User: The target is a BolA-like protein from Saccharomycetales yeast: MWKIAIRRYTTLGLDPAEKHIYDKLQKALDPKSLFVKDVSGGCGSMYAINIESKAFNGINVVKQHRLVNSILKDEISKWHGLQLVTKPVKD

The starting binder is a nanobody: QVQLVESGGGLVQPGGRLRLSCAASGFIFDIVKMQWYRQSPGTERELVAAIYLLPDFIDYGDSVKGRFTISRDNAKTTVYLEMNSLKPEDTATYYCSAIRKSVEYWGRGTQVTVSS

Here is the predicted structure of the unmutated complex.
Amino acid sequence: MWKIAIRRYTTLGLDPAEKHIYDKLQKALDPKSLFVKDVSGGCGSMYAINIESKAFNGINVVKQHRLVNSILKDEISKWHGLQLVTKPVKD
Amino acid sequence: QVQLVESGGGLVQPGGRLRLSCAASGFIFDIVKMQWYRQSPGTERELVAAIYLLPDFIDYGDSVKGRFTISRDNAKTTVYLEMNSLKPEDTATYYCSAIRKSVEYWGRGTQVTVSS
């Protein structure tokens, strides 16, 4: 008999790998908005991430990207590509 | 609510050093970033240093890089700013700040004066 689907995150439409990345960024940066999508056709090797957070305020875009790369260091090391957009939060 | 209390400011000669402390108390869970800003009269507030709680990521303003070191003590929930090779241009009120739940909290500030 097949296993029952055990996804707890279907309300966001994320697969387990996307949810892992989403939760990690949510915990580290508490973003105002966050989008995570596997853009490799389900292979888990290329991601698009858009993230808006007050944690980015006061640092330039290069440093914002370094911060995200540091949070996801173990994951990104296994990927073939990343499309990353970061945005500070305006008052 | 998060409360932040800075200490360690004072008067020091050029080339001297100081250590600032920022003690966080209250609802300190879910803090994602702690930072030091400084401001002199008539200027805009300037980021001095930031430390992120996940991951170990640290950033410095260009004018203090190599002279200042930010660190934290997780057991005490205290963030430090070690200031070396101080210059008159470092004279400012130094403010501790924390970000939790998309809210920015500020301490009252501590004065640092570098003068001969």
């Amino acid at each position: 008999m097949w296993k029952i689907a055990i996804r707890r995150y279907t309300t966001l439409g994320l697969d387990p790998a996307e949810k892992h990345i989403y939760d990690k960024l949510q915990k580290a940066l508490d973003p105002k908005s966050l989008f995570v999508k596997d853009v490799s056709g389900g292979c888990g090797s290329m991601y698009a991430i858009n993230i808006e957070s007050k944690a980015f305020n006061g640092i330039n875009v290069v440093k914002q990207h370094r911060l995200v790369n540091s949070i996801l260091k173990d994951e990104i090391s296994k990927w073939h590509g990343l499309q990353l957009v970061t945005k500070p939060v305006k008052d | 609510q998060v409360q932040l209390v800075e200490s360690g400011g004072g008067l020091v000669q050029p080339g001297g050093r100081l250590r600032l402390s920022c003690a966080a108390s209250g609802f300190i869970f879910d803090i994602v970033k702690m930072q030091w800003y400084r401001q002199s009269p008539g200027t805009e507030r300037e980021l001095v240093a930031a430390i992120y709680l996940l991951p170990d990521f640290i950033d410095y303003g260009d004018s203090v890089k190599g002279r200042f070191t930010i660190s934290r003590d997780n057991a005490k929930t205290t963030v430090y700013l070690e200031m070396n090779s101080l210059k008159p241009e470092d004279t400012a009120t130094y403010y501790c700040s924390a970000i939790r739940k998309s809210v920015e909290y500020w301490g009252r500030g501590t004065q640092v004066t570098v003068s001969s």

Where do they meet?

Model: The site spans target Lys27 to Asp30, Lys54 to Ile59, and a helical face bearing Lys63, Arg66, Leu67, Ser70 and Ile71. Numbering is sequential along each chain, not by an antibody scheme. All structures and effects on binding here are computed, not measured.

User: What does Val32Ile/Ile99Arg do to the nanobody?

Model: It is predicted to be strongly deleterious. Originally, Val32 in CDR1 rests on target Ala28 and Leu29, and Ile99 in CDR3 grazes target Lys54. The mutant has no reliable pose, perhaps because arginine brings positive charge near that lysine.

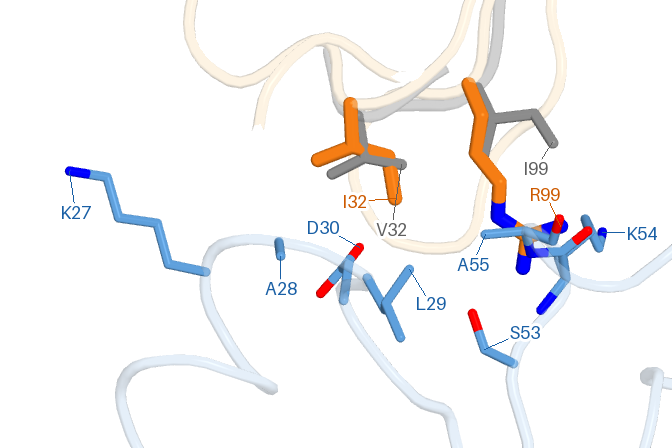
Val32Ile/Ile99Arg is overlaid on the earlier pose near target Ala28, Leu29 and Lys54, with old side chains gray, new ones orange and target residues blue. Each close-up shows one of several predicted models, with close polar atoms joined by dashes; the text goes by what most predictions agree on, which may be fewer bonds.

User: And Pro55Arg/Asp59Asn/Arg100Lys/Lys101Ile?

Model: This mutant is predicted to be strongly deleterious and cannot be placed confidently. In CDR2, Pro55 normally lies against target Ser70 and Ile71, while Asp59 forms a salt bridge with target Lys63, which neutral asparagine cannot. The CDR3 replacements border target Asp30. Any of the four could be responsible.

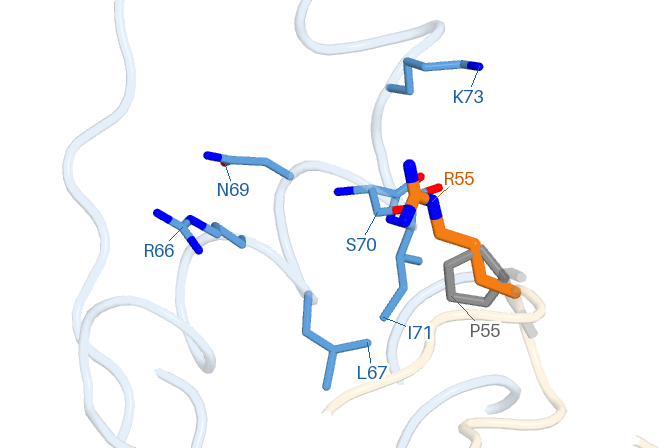
Pro55Arg is overlaid on the earlier pose near target Arg66, Ser70 and Ile71.

User: What about Lys33Phe/Leu54Ala/Pro55Val/Phe57Asn?

Model: It is predicted to be highly deleterious, with no dependable pose. Phenylalanine cannot supply Lys33's hydrogen bonds to the backbone of target Ala55 and Asn57. Shrinking Leu54 and Phe57 probably also weakens packing on target Lys27, Arg66 and Leu67.

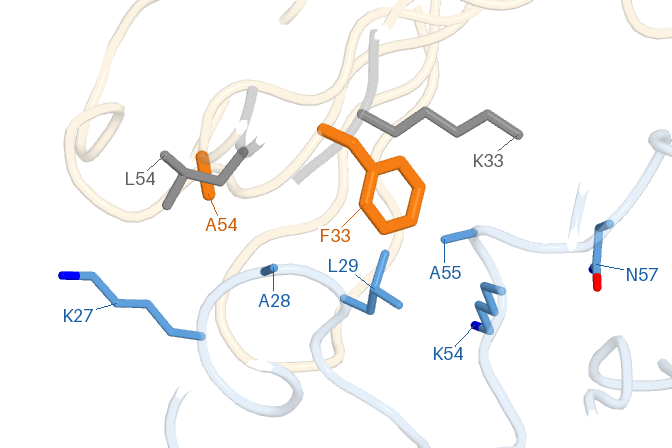
Lys33Phe and Leu54Ala appear with target Lys27, Ala55 and Asn57.

User: How does Tyr52Ser/Pro55Val fare?

Model: The pair is predicted to be strongly deleterious, leaving the pose uncertain. Tyr52 in CDR2 hydrogen-bonds to target Ala55's backbone and packs against that residue and target Leu67. Serine is probably too short for this, and losing proline may loosen the loop.

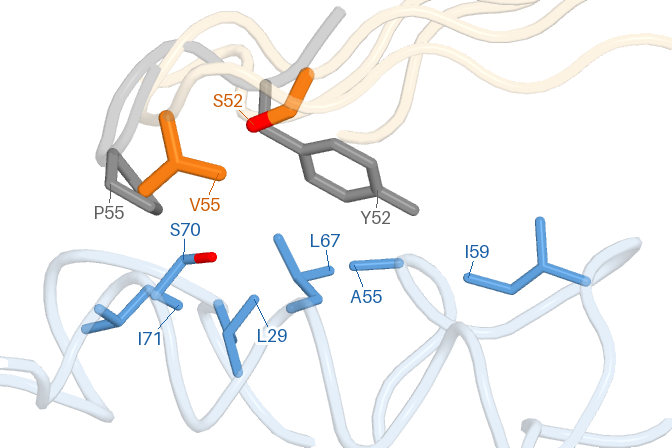
Tyr52Ser/Pro55Val is shown beside target Ala55, Leu67 and Ile71.

User: Val32Ile/Lys33Arg?

Model: This is predicted to be beneficial and becomes the best design so far. Ile32 touches target Leu29 and Asp30 instead of Ala28 and Leu29. Arg33 gives up lysine's packing on target Ala55 but keeps both backbone hydrogen bonds, which its multiple donors may suit. Neither replacement can claim the gain alone.

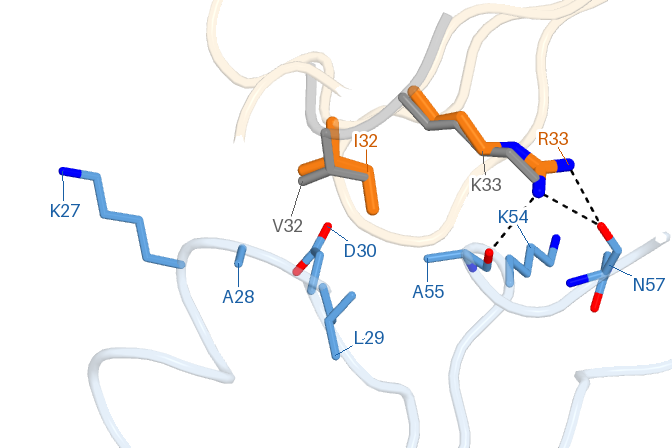
Val32Ile/Lys33Arg sits by target Leu29, Asp30, Ala55 and Asn57.

User: What happens on adding Ser102Gly/Glu104Thr?

Model: These CDR3 replacements are predicted to be beneficial, and both carry forward. Gly102 loses serine's side-chain hydrogen bond to target Asp30, yet its backbone still bonds to target Asp30 and Lys54. Thr104 only brushes that lysine, where glutamate packed against it, but removes a negative charge near target Asp91. Reduced repulsion may explain the gain.

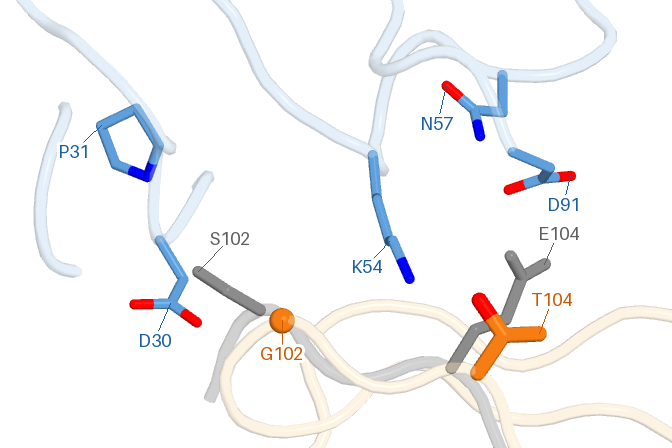
Ser102Gly/Glu104Thr is drawn with target Asp30, Lys54 and Asp91.

User: And Leu54Phe/Phe57Tyr?

Model: It is predicted to be strongly deleterious. Phe54 covers target Lys27 and Ala28 as leucine did, and Tyr57 adds target Ser70 to Arg66 and Leu67. However, Pro55 loses target Leu67 and Asp59 loses target Ile59. The bulkier pair may displace CDR2, though these contacts hardly explain so large a drop.

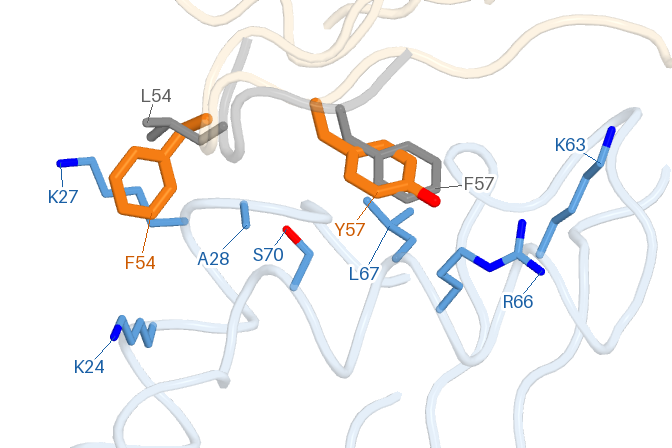
Leu54Phe/Phe57Tyr is shown against target Lys27, Ala28, Arg66, Leu67 and Ser70.

User: What of Arg33Lys/Tyr52Ser/Leu54Thr/Thr104Trp?

Model: The combination is predicted to be highly deleterious, and no convincing pose emerges. Lys33 is compatible with the starting pose, so suspicion falls more on losing the Tyr52 ring, trimming Leu54 beside target Lys27 and Ala28, or placing bulky tryptophan near target Lys54.

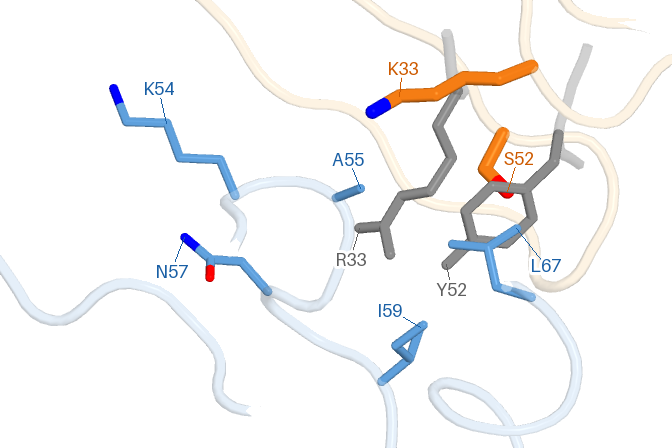
Arg33Lys and Tyr52Ser appear near target Ala55, Asn57 and Leu67.

User: Ile32Tyr/Pro55Trp?

Model: This mutant is predicted to be strongly deleterious and lacks a trustworthy pose. Ile32 fits against target Leu29 and Asp30, and Pro55 against target Leu67, Ser70 and Ile71. Large rings may overcrowd either spot.

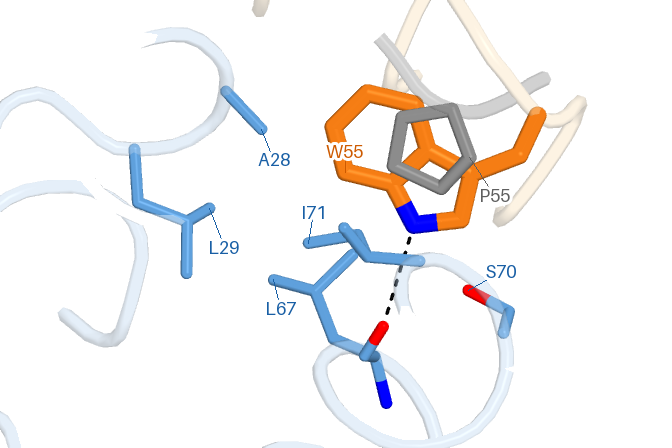
Pro55Trp is drawn beside target Leu67, Ser70 and Ile71.

User: How about Ile32Pro/Tyr52Gly/Leu54Tyr/Ile99Met?

Model: Together they are predicted to be strongly deleterious, with the placement unresolved. Glycine removes the side chain that Tyr52 sets against target Ala55 and Leu67, and proline could distort CDR1. The other replacements alter packing near target Lys27 and Lys54, so the cause is unclear.

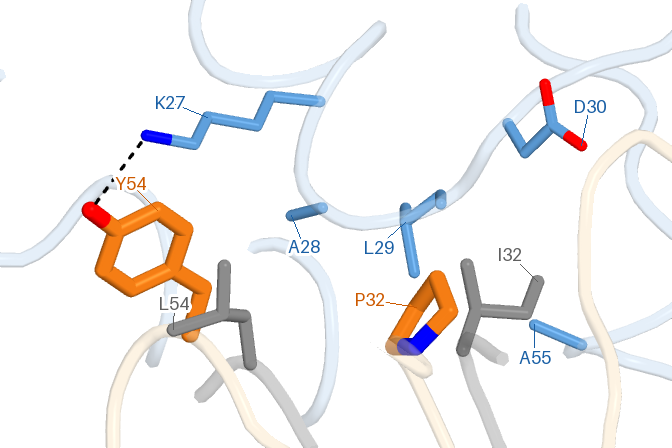
Ile32Pro and Leu54Tyr are shown with target Lys27, Ala28, Leu29 and Asp30.

User: And Tyr52Trp/Phe57His?

Model: It is predicted to be deleterious. Trp52 preserves tyrosine's hydrogen bond and packing and also reaches target Ile59, which Asp59 stops touching. His57 retains target Leu67 but loses Arg66. The smaller, more polar ring may cover this helix less well, although tryptophan could share the blame.

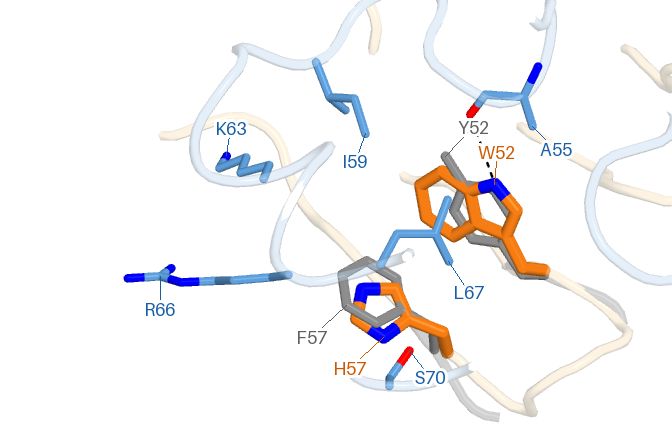
Tyr52Trp/Phe57His appears with target Ala55, Ile59, Arg66 and Leu67.

User: What does Phe29Ser/Asp30Asn/Ile32Val/Leu53Ile do?

Model: This mutant is predicted to be beneficial and is now the best design so far. Val32 returns to target Ala28 and Leu29, while Pro55 loses target Ser70. Binder positions 29, 30 and 53 make no lasting target contact before or after. They might influence loop shape, but the contacts leave the gain unexplained.

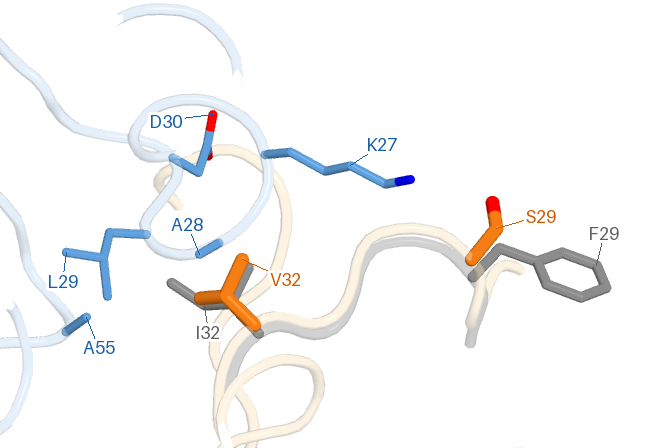
Phe29Ser and Ile32Val are shown with target Ala28, Leu29 and Asp30.

User: Val32Ile/Leu54Phe/Asp59Met/Gly102Glu?

Model: The set is predicted to be deleterious. Ile32 shifts to target Leu29, Asp30 and Ala55, and Phe54 trades target Lys27 for Lys24. Met59 keeps aspartate's packing but loses the salt bridge to target Lys63. Glu102 loses the backbone bond to target Lys54 and puts negative charge beside target Asp30. These costs seem to outweigh a new salt bridge from binder Asp62 to target Lys63 and added CDR2 packing on target Ser70.

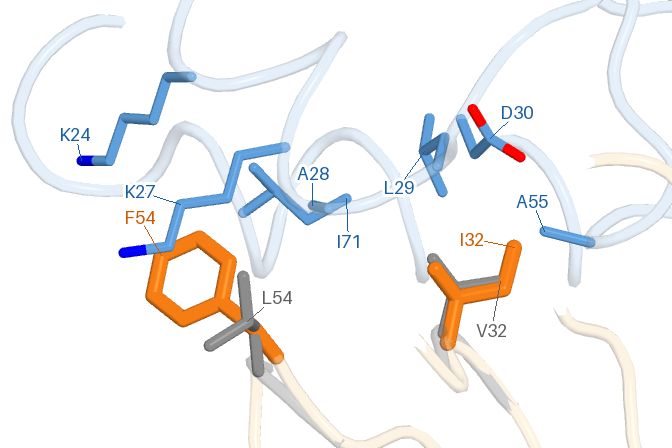
Val32Ile and Leu54Phe sit near target Lys24, Ala28, Leu29 and Asp30.

User: What about Val32Phe/Tyr52Phe?

Model: This pair is predicted to be highly deleterious, giving no reliable pose. Phe52 lacks the hydroxyl needed to bond to target Ala55's backbone, and Phe32 may be too large beside target Ala28 and Leu29. Either could account for it.

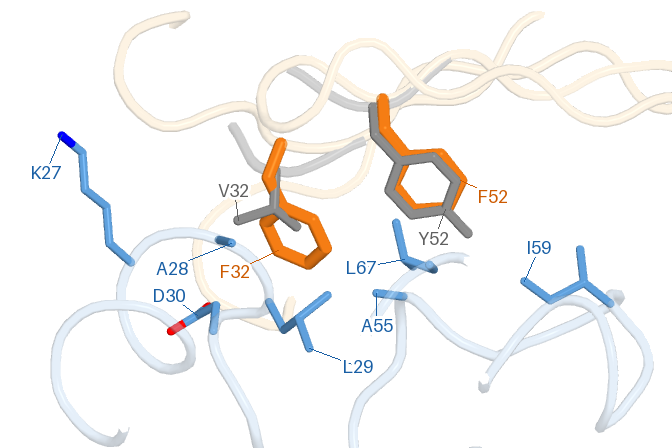
Val32Phe/Tyr52Phe is drawn with target Ala28, Leu29, Ala55 and Leu67.

User: And Tyr52Lys/Arg100Ser?

Model: It is predicted to be strongly deleterious, with no settled pose. Arg100 only skims target Asp30, so the likelier cause is swapping the Tyr52 ring for a flexible, charged chain beside hydrophobic target Leu67.

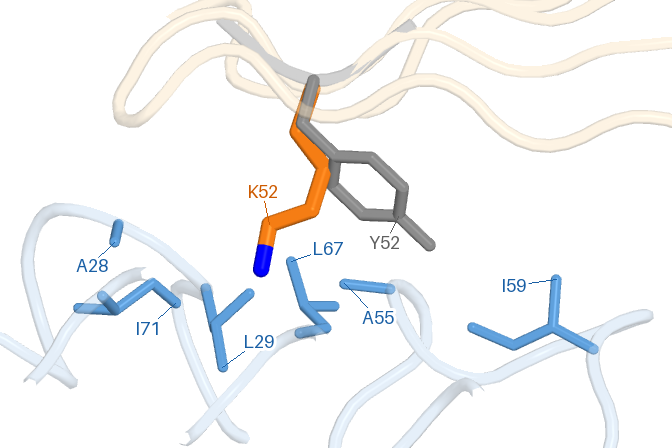
Tyr52Lys is overlaid on the earlier pose near target Ala55, Ile59 and Leu67.

User: Arg33Gly/Arg100Lys?

Model: This mutant is predicted to be strongly deleterious and cannot be positioned confidently. Lys100 preserves the charge near target Asp30, whereas Gly33 has no side chain to bond to target Ala55 and Asn57, making it the likelier cause.

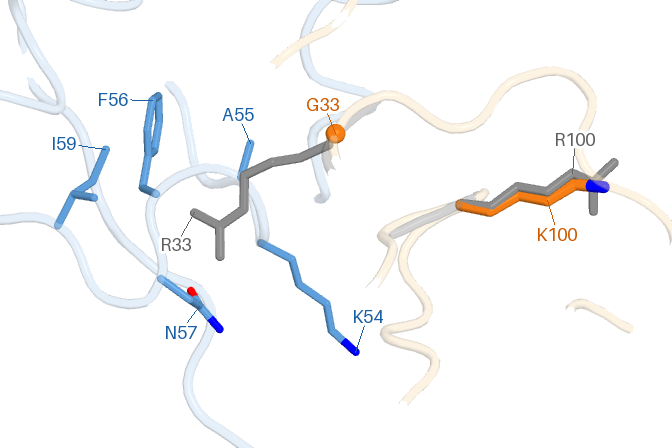
Arg33Gly/Arg100Lys appears with target Lys54, Ala55 and Asn57.

User: Which design is best overall?

Model: The one carrying Phe29Ser/Asp30Asn/Lys33Arg/Leu53Ile/Ser102Gly/Glu104Thr has a confidently modelled interface and is predicted to bind far better than the start: QVQLVESGGGLVQPGGRLRLSCAASGFISNIVRMQWYRQSPGTERELVAAIYILPDFIDYGDSVKGRFTISRDNAKTTVYLEMNSLKPEDTATYYCSAIRKGVTYWGRGTQVTVSS

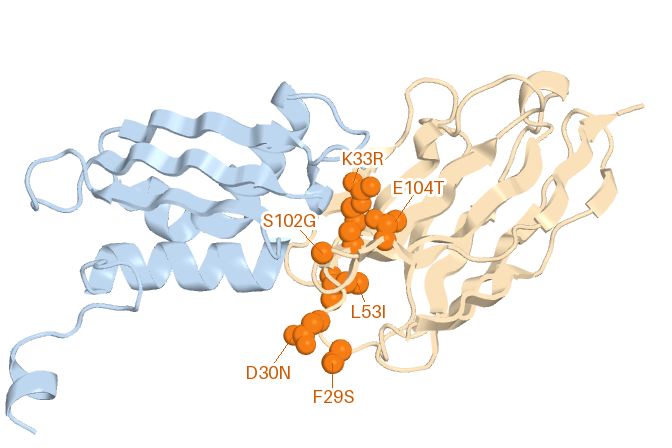
The final complex shows the target in pale blue, the binder in pale orange and side chains differing from the start as orange spheres.

User: What does this target want from a binder?

Model: The predictions favor long hydrogen-bond donors aimed at the backbone of target Ala55 and Asn57: arginine or lysine at binder position 33, and tyrosine at 52, whose ring also covers target Leu67. Around them, they favor valine or isoleucine at 32 against target Leu29, Leu54 on target Lys27 and Ala28, and Pro55 and Phe57 along the helix bearing target Leu67. Binder Asp59 pairs with target Lys63, while the backbone of binder Lys101 and Gly102 holds target Asp30, with Gly102 also bonding to target Lys54.

They disfavor large rings at binder positions 32, 54 and 55, loss of the donors at 33 or 52, and acidic side chains at 102 and 104, near target Asp30 and Asp91. Because every mutant combines replacements, each of these preferences is an inference.